The starting design was a 71-residue minibinder that laid two helices against its target, a predicted transcriptional regulator from Actinomycetes.

Target sequence: MVSRGELEQRVMEILWESSESRSVADVHAIMNEERELAYTTVMTVLDRLAKKGLARRELVNRAWQYEPADPQHAVVAREMAALLAGLRPAVRTEALVELSKSLSDEDRAALHAS

Starting design: GIEDAIRYFRRAMREFFEFFFEDIRELRAAADDDDDDDDDDDDDDLRDLIENYAFMFQEFLIYFYEQFLAQ

In silico complex, binder last:
Amino acid sequence: MVSRGELEQRVMEILWESSESRSVADVHAIMNEERELAYTTVMTVLDRLAKKGLARRELVNRAWQYEPADPQHAVVAREMAALLAGLRPAVRTEALVELSKSLSDEDRAALHAS
Amino acid sequence: GIEDAIRYFRRAMREFFEFFFEDIRELRAAADDDDDDDDDDDDDDLRDLIENYAFMFQEFLIYFYEQFLAQ
């Protein structure tokens, strides 16, 4: 069985990829194409994401409509910063050096342009 | 058929209640660290959790009716 955390990540990816807010039915239809999931499983995952503040929701025509609270890059950057902040300074620097070695040429160019 | 719908309903409810009891356990774990920084008590938190699951259950019944009985 896929963990709740793995389901939450997949749901957030669906919301970030969407140009519009999504109902439970919308998210369920997309996830159910990848693997068989009960509607109630998707419903409870979305509810928990809203309670955690990772998703926002609004009741529209008797159905909750969900969207991400923050853009994906902001969430990922925050998580990366948190990981680095827990390291001693020397370890943090070495980790950044190692990460830089694995960057694609496209990503290196983007970082230089920033 | 009707047997497939019953099988789906049973599985969906089993998973639904598994999440419910998991949330209950998490709520009880937080209550053991009872450092109240406001006036709310554990009974209000439990009531809110139950009411939220009751709302979700009603939403599922509507979904189930539309998917099963509309066919």

All structures and binding outcomes described here came from computation, and none was measured experimentally.

On the binder's first helix, F16 and F19 covered a helical patch formed by target T40, T41 and T44, while binder E22, D23 and E26 formed an acidic cluster against target R4 and R48. On the second helix, M56, F60 and Y63 lay along a strip running from target D47 to Y39, and binder F55 rested on target W64. Each variant was compared with its parent sequence, the best design up to that point.

## Variant 1: F60N

The replacement F60N exchanged a ring lying against target Y39 and T40 for a small amide. Computed binding went down sharply, and no reliable pose emerged. Asparagine probably could not supply the nonpolar surface that this patch favored.

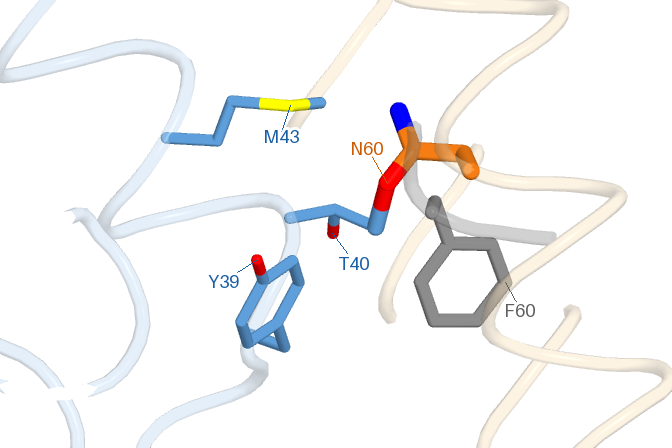
F60N near target Y39, T40 and M43, with the old side chain in gray, the new one in orange and target residues in blue. Throughout, dashed lines are the polar contacts of just the one model drawn; some don't hold up in repeat predictions, and the text doesn't count them.

## Variant 2: E22W, E26D, E59L, Y63F

Binder E22 and E26 had formed salt bridges with target R4 and R48, while binder E59 and Y63 had touched target M43 and Y39. Replacing all four gave a large predicted loss. The binder could not be placed with confidence, so weakened charge pairing was only one possible cause.

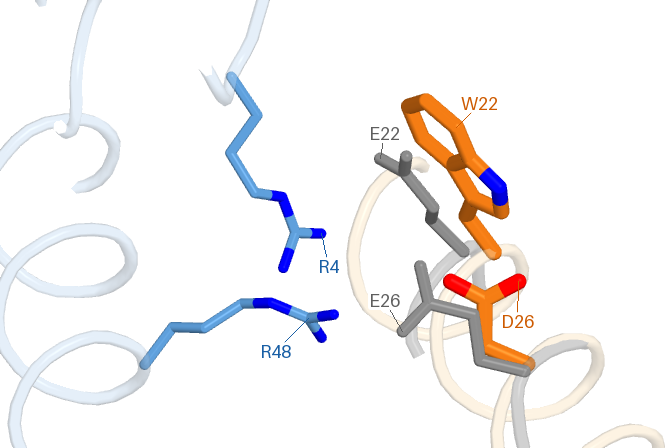
E26D and E22W near target R4 and R48, with the variant superimposed on the parent's pose.

## Variant 3: M56W

Tryptophan replaced binder M56, which had nestled against target M43, T44 and D47. The variant ranked far lower and had no dependable pose. A rigid indole may have been too bulky for a site that accommodated a flexible methionine.

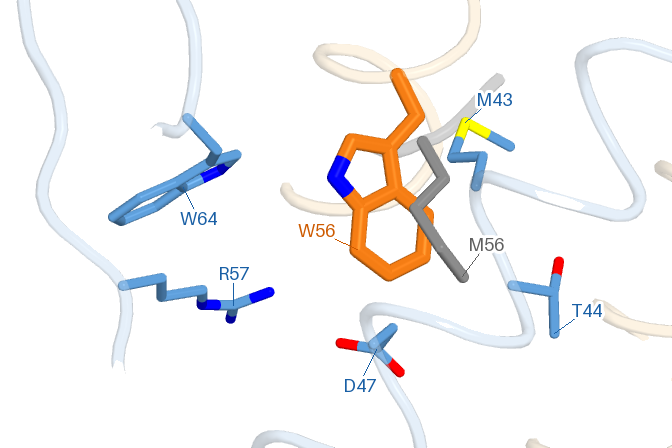
M56W among target M43, T44, D47, R57 and W64.

## Variant 4: A12D, E15Y, E22D, E26R

In the parent sequence, the A12 backbone hydrogen-bonded to target T40, E15 bonded to target T41, and E22 and E26 paired with the target arginines. Together, the four replacements were predicted to be neutral, and they were not kept. Binder D12 gained hydrogen bonds to the backbone of target Y39 and T40, but binder R26 brought positive charge close to target R4 and R48. Favorable and unfavorable changes may have cancelled.

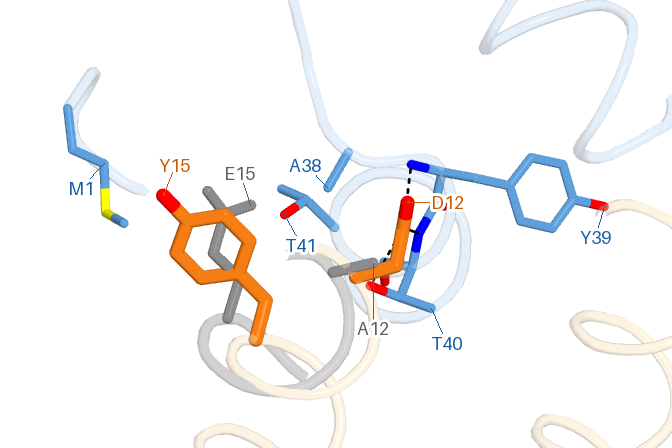
A12D and E15Y with target M1, A38, Y39, T40 and T41.

## Variant 5: R11W, E26I, F55T, F60M

These replacements affected salt bridges from binder R11 and E26 to target E36 and R48, along with the packing of binder F55 on target W64 and of binder F60 on target Y39 and T40. Computed binding went down. With the pose uncertain, the loss of charges could not be separated from the loss of the phenyl rings.

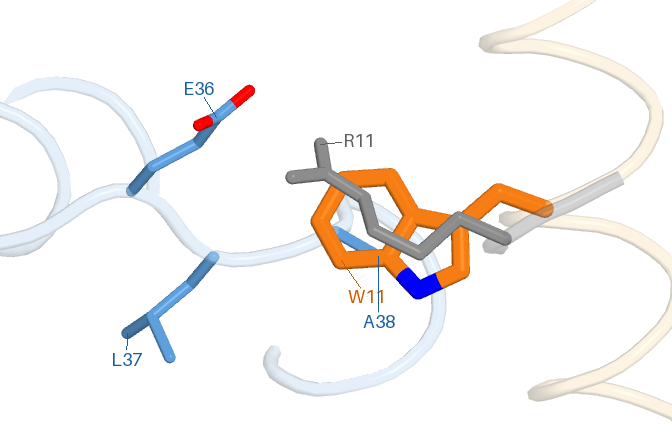
R11W beside target E36, L37 and A38.

## Variant 6: F16Q, E18W, F19T

Binder F16 and F19 had covered the target's threonine patch, with F19 also reaching target R4, whereas binder E18 had no regular partner. The combination was predicted to be deleterious and yielded no trustworthy pose. Smaller polar side chains may have covered the threonine methyl groups less well.

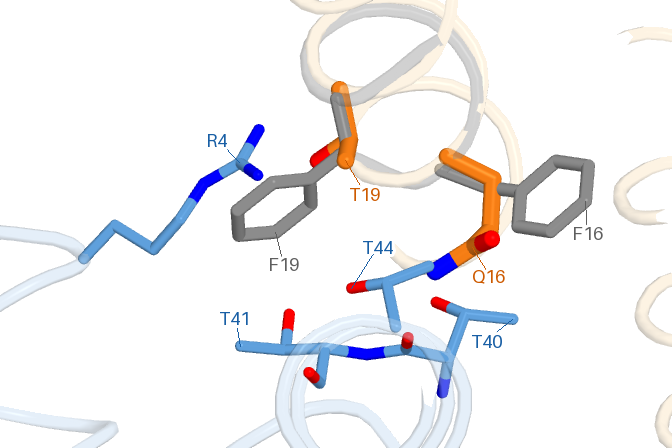
F16Q and F19T, overlaid on the parent's pose, with target R4, T40, T41 and T44.

## Variant 7: Y63V

Valine took the place of binder Y63, which had leaned on target Y39. The ranking was essentially unchanged, and the parent sequence was retained. Binder V63 still touched target Y39, suggesting that this contact did not require an aromatic ring.

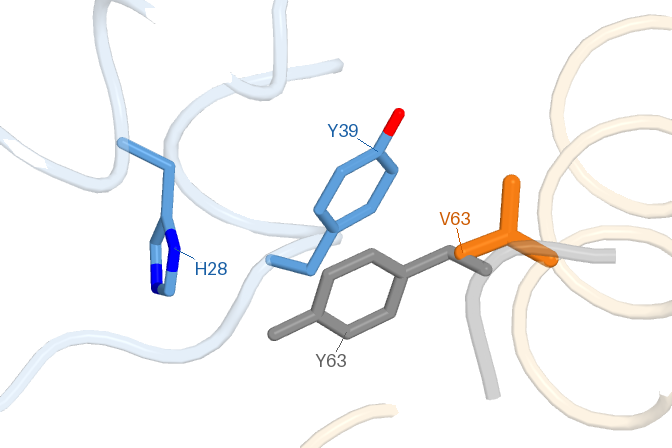
Y63V with target H28 and Y39.

## Variant 8: A12E

Binder A12, which had hydrogen-bonded to target T40 through its backbone, became glutamate. The predicted gain was large, and this variant became the parent sequence.

Binder E12 kept that bond, packed against target A38, Y39 and T40, and added hydrogen bonds to the backbone of target Y39 and T40 and to the T40 side chain. Target Y39 and T40 begin a helix, where exposed backbone NH groups suit a carboxylate, so the glutamate probably capped the helix end. This apparently outweighed the loss of hydrogen bonds from binder Y8 and E15 and of the salt bridge between binder E26 and target R48.

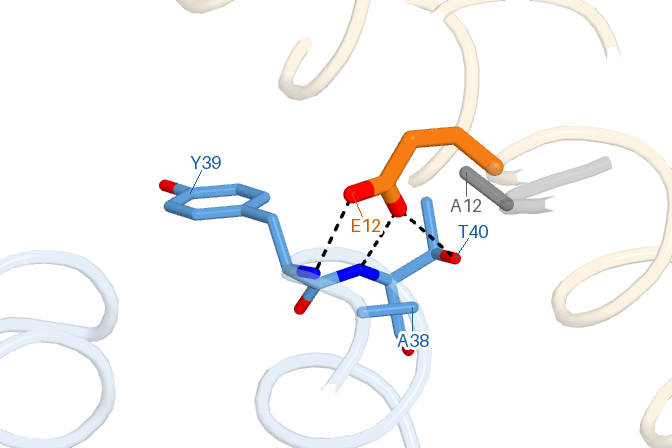
A12E beside target A38, Y39 and T40.

## Variant 9: Y8W, E15V, F19H, N52S

Binder Y8 had only grazed target Y39, and binder E15 had rested on target A38. Binder F19 had touched target R4, T41, T44 and R48, while binder N52 had hydrogen-bonded to target D47 and K51. The variant ranked higher, and all four replacements were carried forward.

Binder W8 now packed against target Y39, and binder H19 hydrogen-bonded to target T41 while still touching target T44. Binder V15 stayed on target A38, and binder S52 kept the bond to target K51. The broader indole and a ring able to bond with a threonine hydroxyl were plausible contributors, although neither was tested alone.

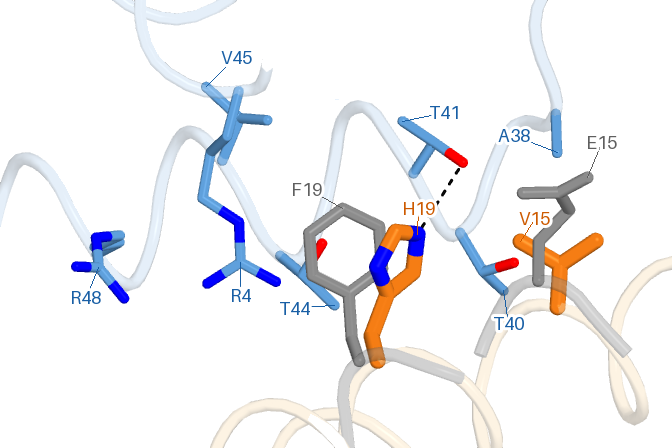
F19H and E15V with nearby target residues, including R4, A38, T41, T44 and R48.

## Variant 10: F16L

Leucine replaced binder F16, which lay against target T40. Computed binding held about level, and the replacement was not adopted. Binder L16 made the same contact, so an aliphatic side chain of this size seemed sufficient.

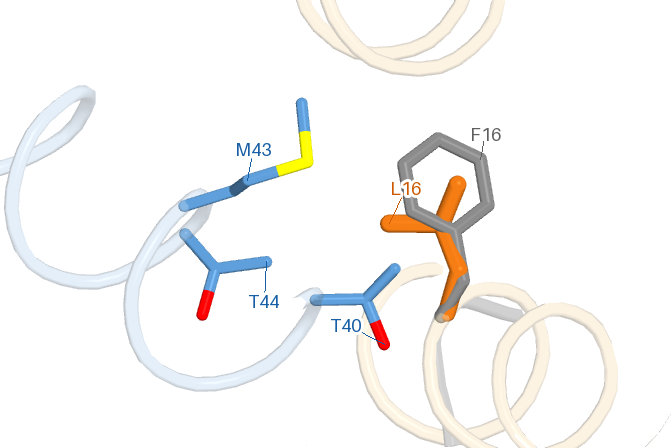
F16L near target T40, M43 and T44.

## Variant 11: F16H, H19L, I62L

Before replacement, binder F16 touched target T40, binder H19 engaged target T41 and T44, and binder I62 lay against target R62. The result was a predicted loss. Binder H16 and L62 kept their partners, but L19 retained only target T44. Losing the hydrogen bond to target T41 may have mattered, as may the greater polarity at binder position 16.

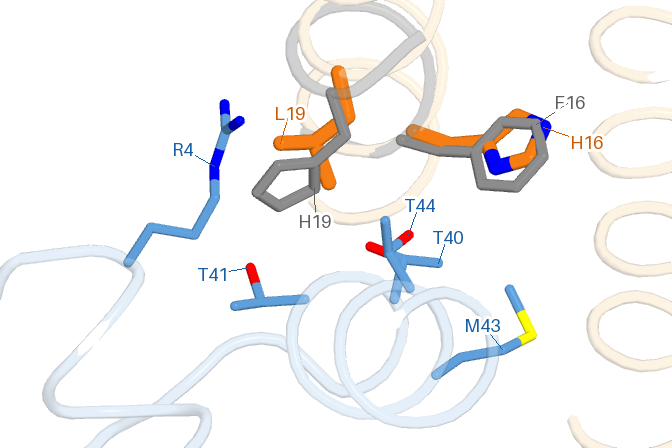
H19L and F16H with target R4, T40, T41, M43 and T44.

## Variant 12: E66D

Binder E66, which had no persistent contact with the target, was shortened to aspartate. The replacement was predicted to be neutral, and the parent sequence stood. Binder D66 also lacked a steady partner, which probably explained the indifference.

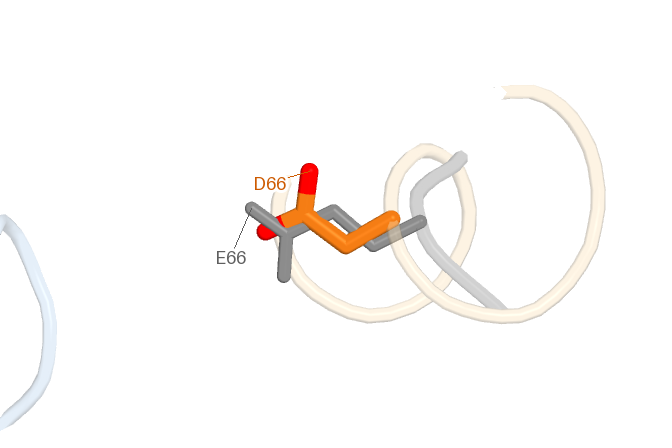
E66D, with no target residue near enough to be drawn.

## Variant 13: E12D

The same shortening was applied to binder E12, which hydrogen-bonded to target Y39 and T40. This variant ranked lower. Binder D12 preserved the packing and backbone bonds but lost the bond to the side chain of target T40. Glutamate's extra methylene probably let it reach the backbone and hydroxyl more comfortably, although aspartate had reached both in variant 4.

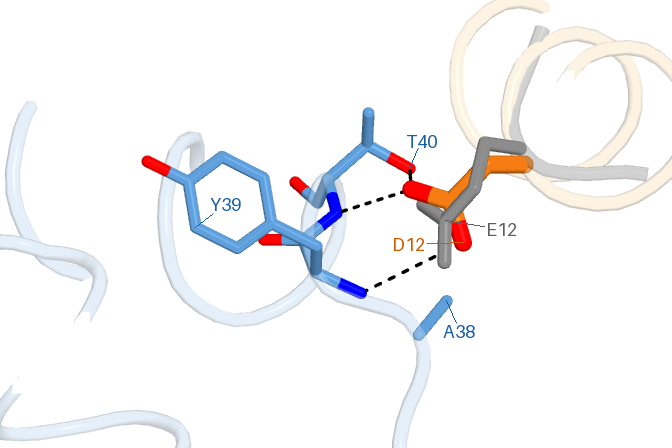
E12D beside target A38, Y39 and T40.

## Variant 14: E22D, E26D, Y53L

Binder E22 had formed a salt bridge with target R4, which binder E26 only brushed, and binder Y53 had touched target T44. With all three shortened, computed binding went down. None of the new residues held a steady contact, and binder D23 also lost its bridge to target R4. Insufficient reach was a likely cause, though no single replacement could be blamed.

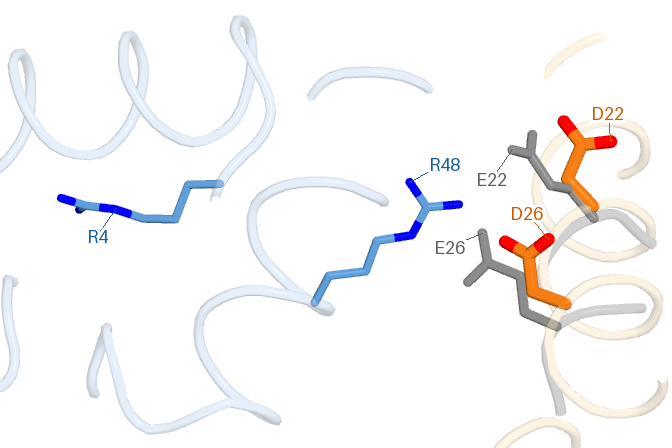
E26D and E22D near target R4 and R48.

## Variant 15: F16V

Binder F16, still resting on target T40, was changed to valine. This was predicted to be deleterious. Binder V16 kept the contact, so the contacts alone did not explain the result. Since leucine had been tolerated, valine's shorter reach or lower helix propensity may have been responsible.

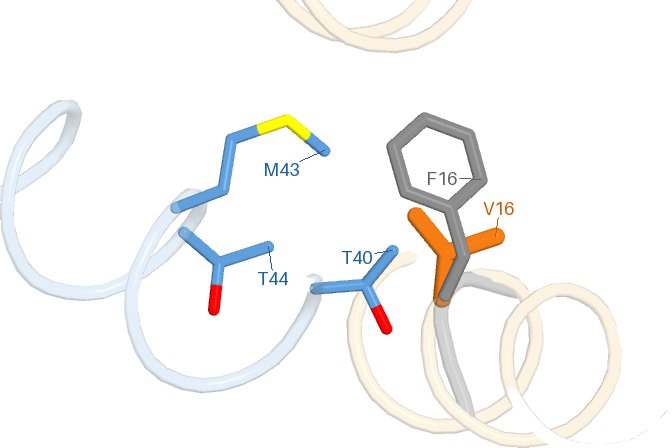
F16V near target T40, M43 and T44.

## Variant 16: F16L, M56L, E66D

Binder F16 had touched target T40, binder M56 had lain against target M43, T44 and D47, and binder E66 had been unpaired. Computed binding went up, and the variant became the parent sequence.

Both leucines preserved their predecessors' contacts, binder D66 formed a salt bridge with target R62, and binder F55 gained contact with target R57. F16L and E66D had each been neutral alone, which pointed to M56L or to a joint effect. Leucine, being less flexible than methionine, may have filled the site at a lower entropic cost.

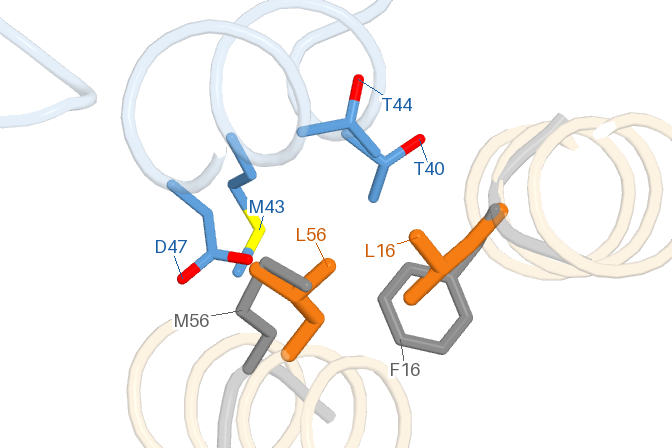
M56L and F16L with target T40, M43, T44 and D47.

## Variant 17: E12A, L16I, E26Q, L56W

In the parent sequence, E12 bonded to the target's helix end, L16 touched target T40, E26 paired with target R4, and L56 sat against target M43, T44 and D47. The variant ranked far lower, and its placement was unreliable. Removal of the capping carboxylate and the tryptophan at binder position 56 were both suspects, given variants 8 and 3, but their shares were unknown.

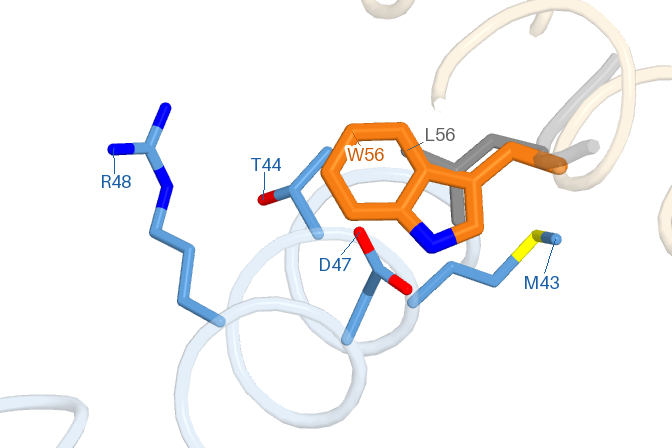
L56W, superimposed on the parent's pose, with target M43, T44, D47 and R48.

## The final design and the target's preferences

Variant 16 was the best design overall and ranked far higher than the start. It carried Y8W, A12E, E15V, F16L, F19H, N52S, M56L and E66D.

Final sequence: GIEDAIRWFRREMRVLFEHFFEDIRELRAAADDDDDDDDDDDDDDLRDLIESYAFLFQEFLIYFYDQFLAQ

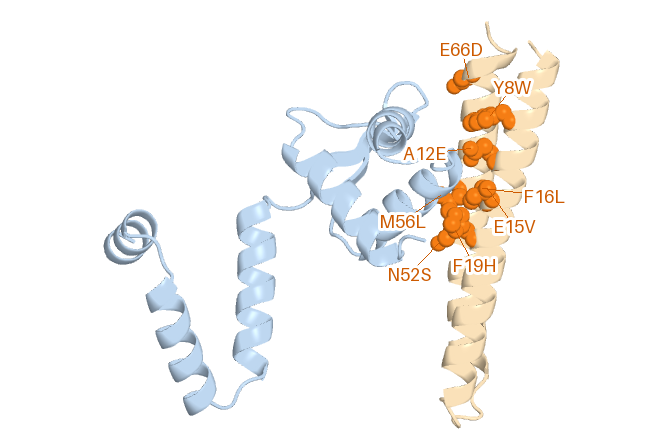
The final complex, with the target in pale blue, the binder in pale orange and side chains differing from the start as orange spheres.

The predictions most clearly favored glutamate at binder position 12, hydrogen-bonded to the helix end at target Y39 and T40. Beside it, they favored a nonpolar binder surface over target Y39, T40, M43 and T44, with leucine or phenylalanine at 16, leucine at 56 and phenylalanine at 60. Binder position 63 accepted either tyrosine or valine.

Binder W8, V15, H19 and S52 were favored as a group, with the histidine bonding to target T41. At the edges, the preferred design set binder F55 and E59 against target W64, binder D23 and E26 toward the target's R4 and R48 patch, and binder D66 against target R62.

The predictions disfavored alanine or aspartate at binder position 12 relative to glutamate, as well as valine at 16, tryptophan at 56 and asparagine at 60. On the weaker evidence of combined replacements, they also argued for preserving the charge and reach of the acidic side chains facing the target's arginines.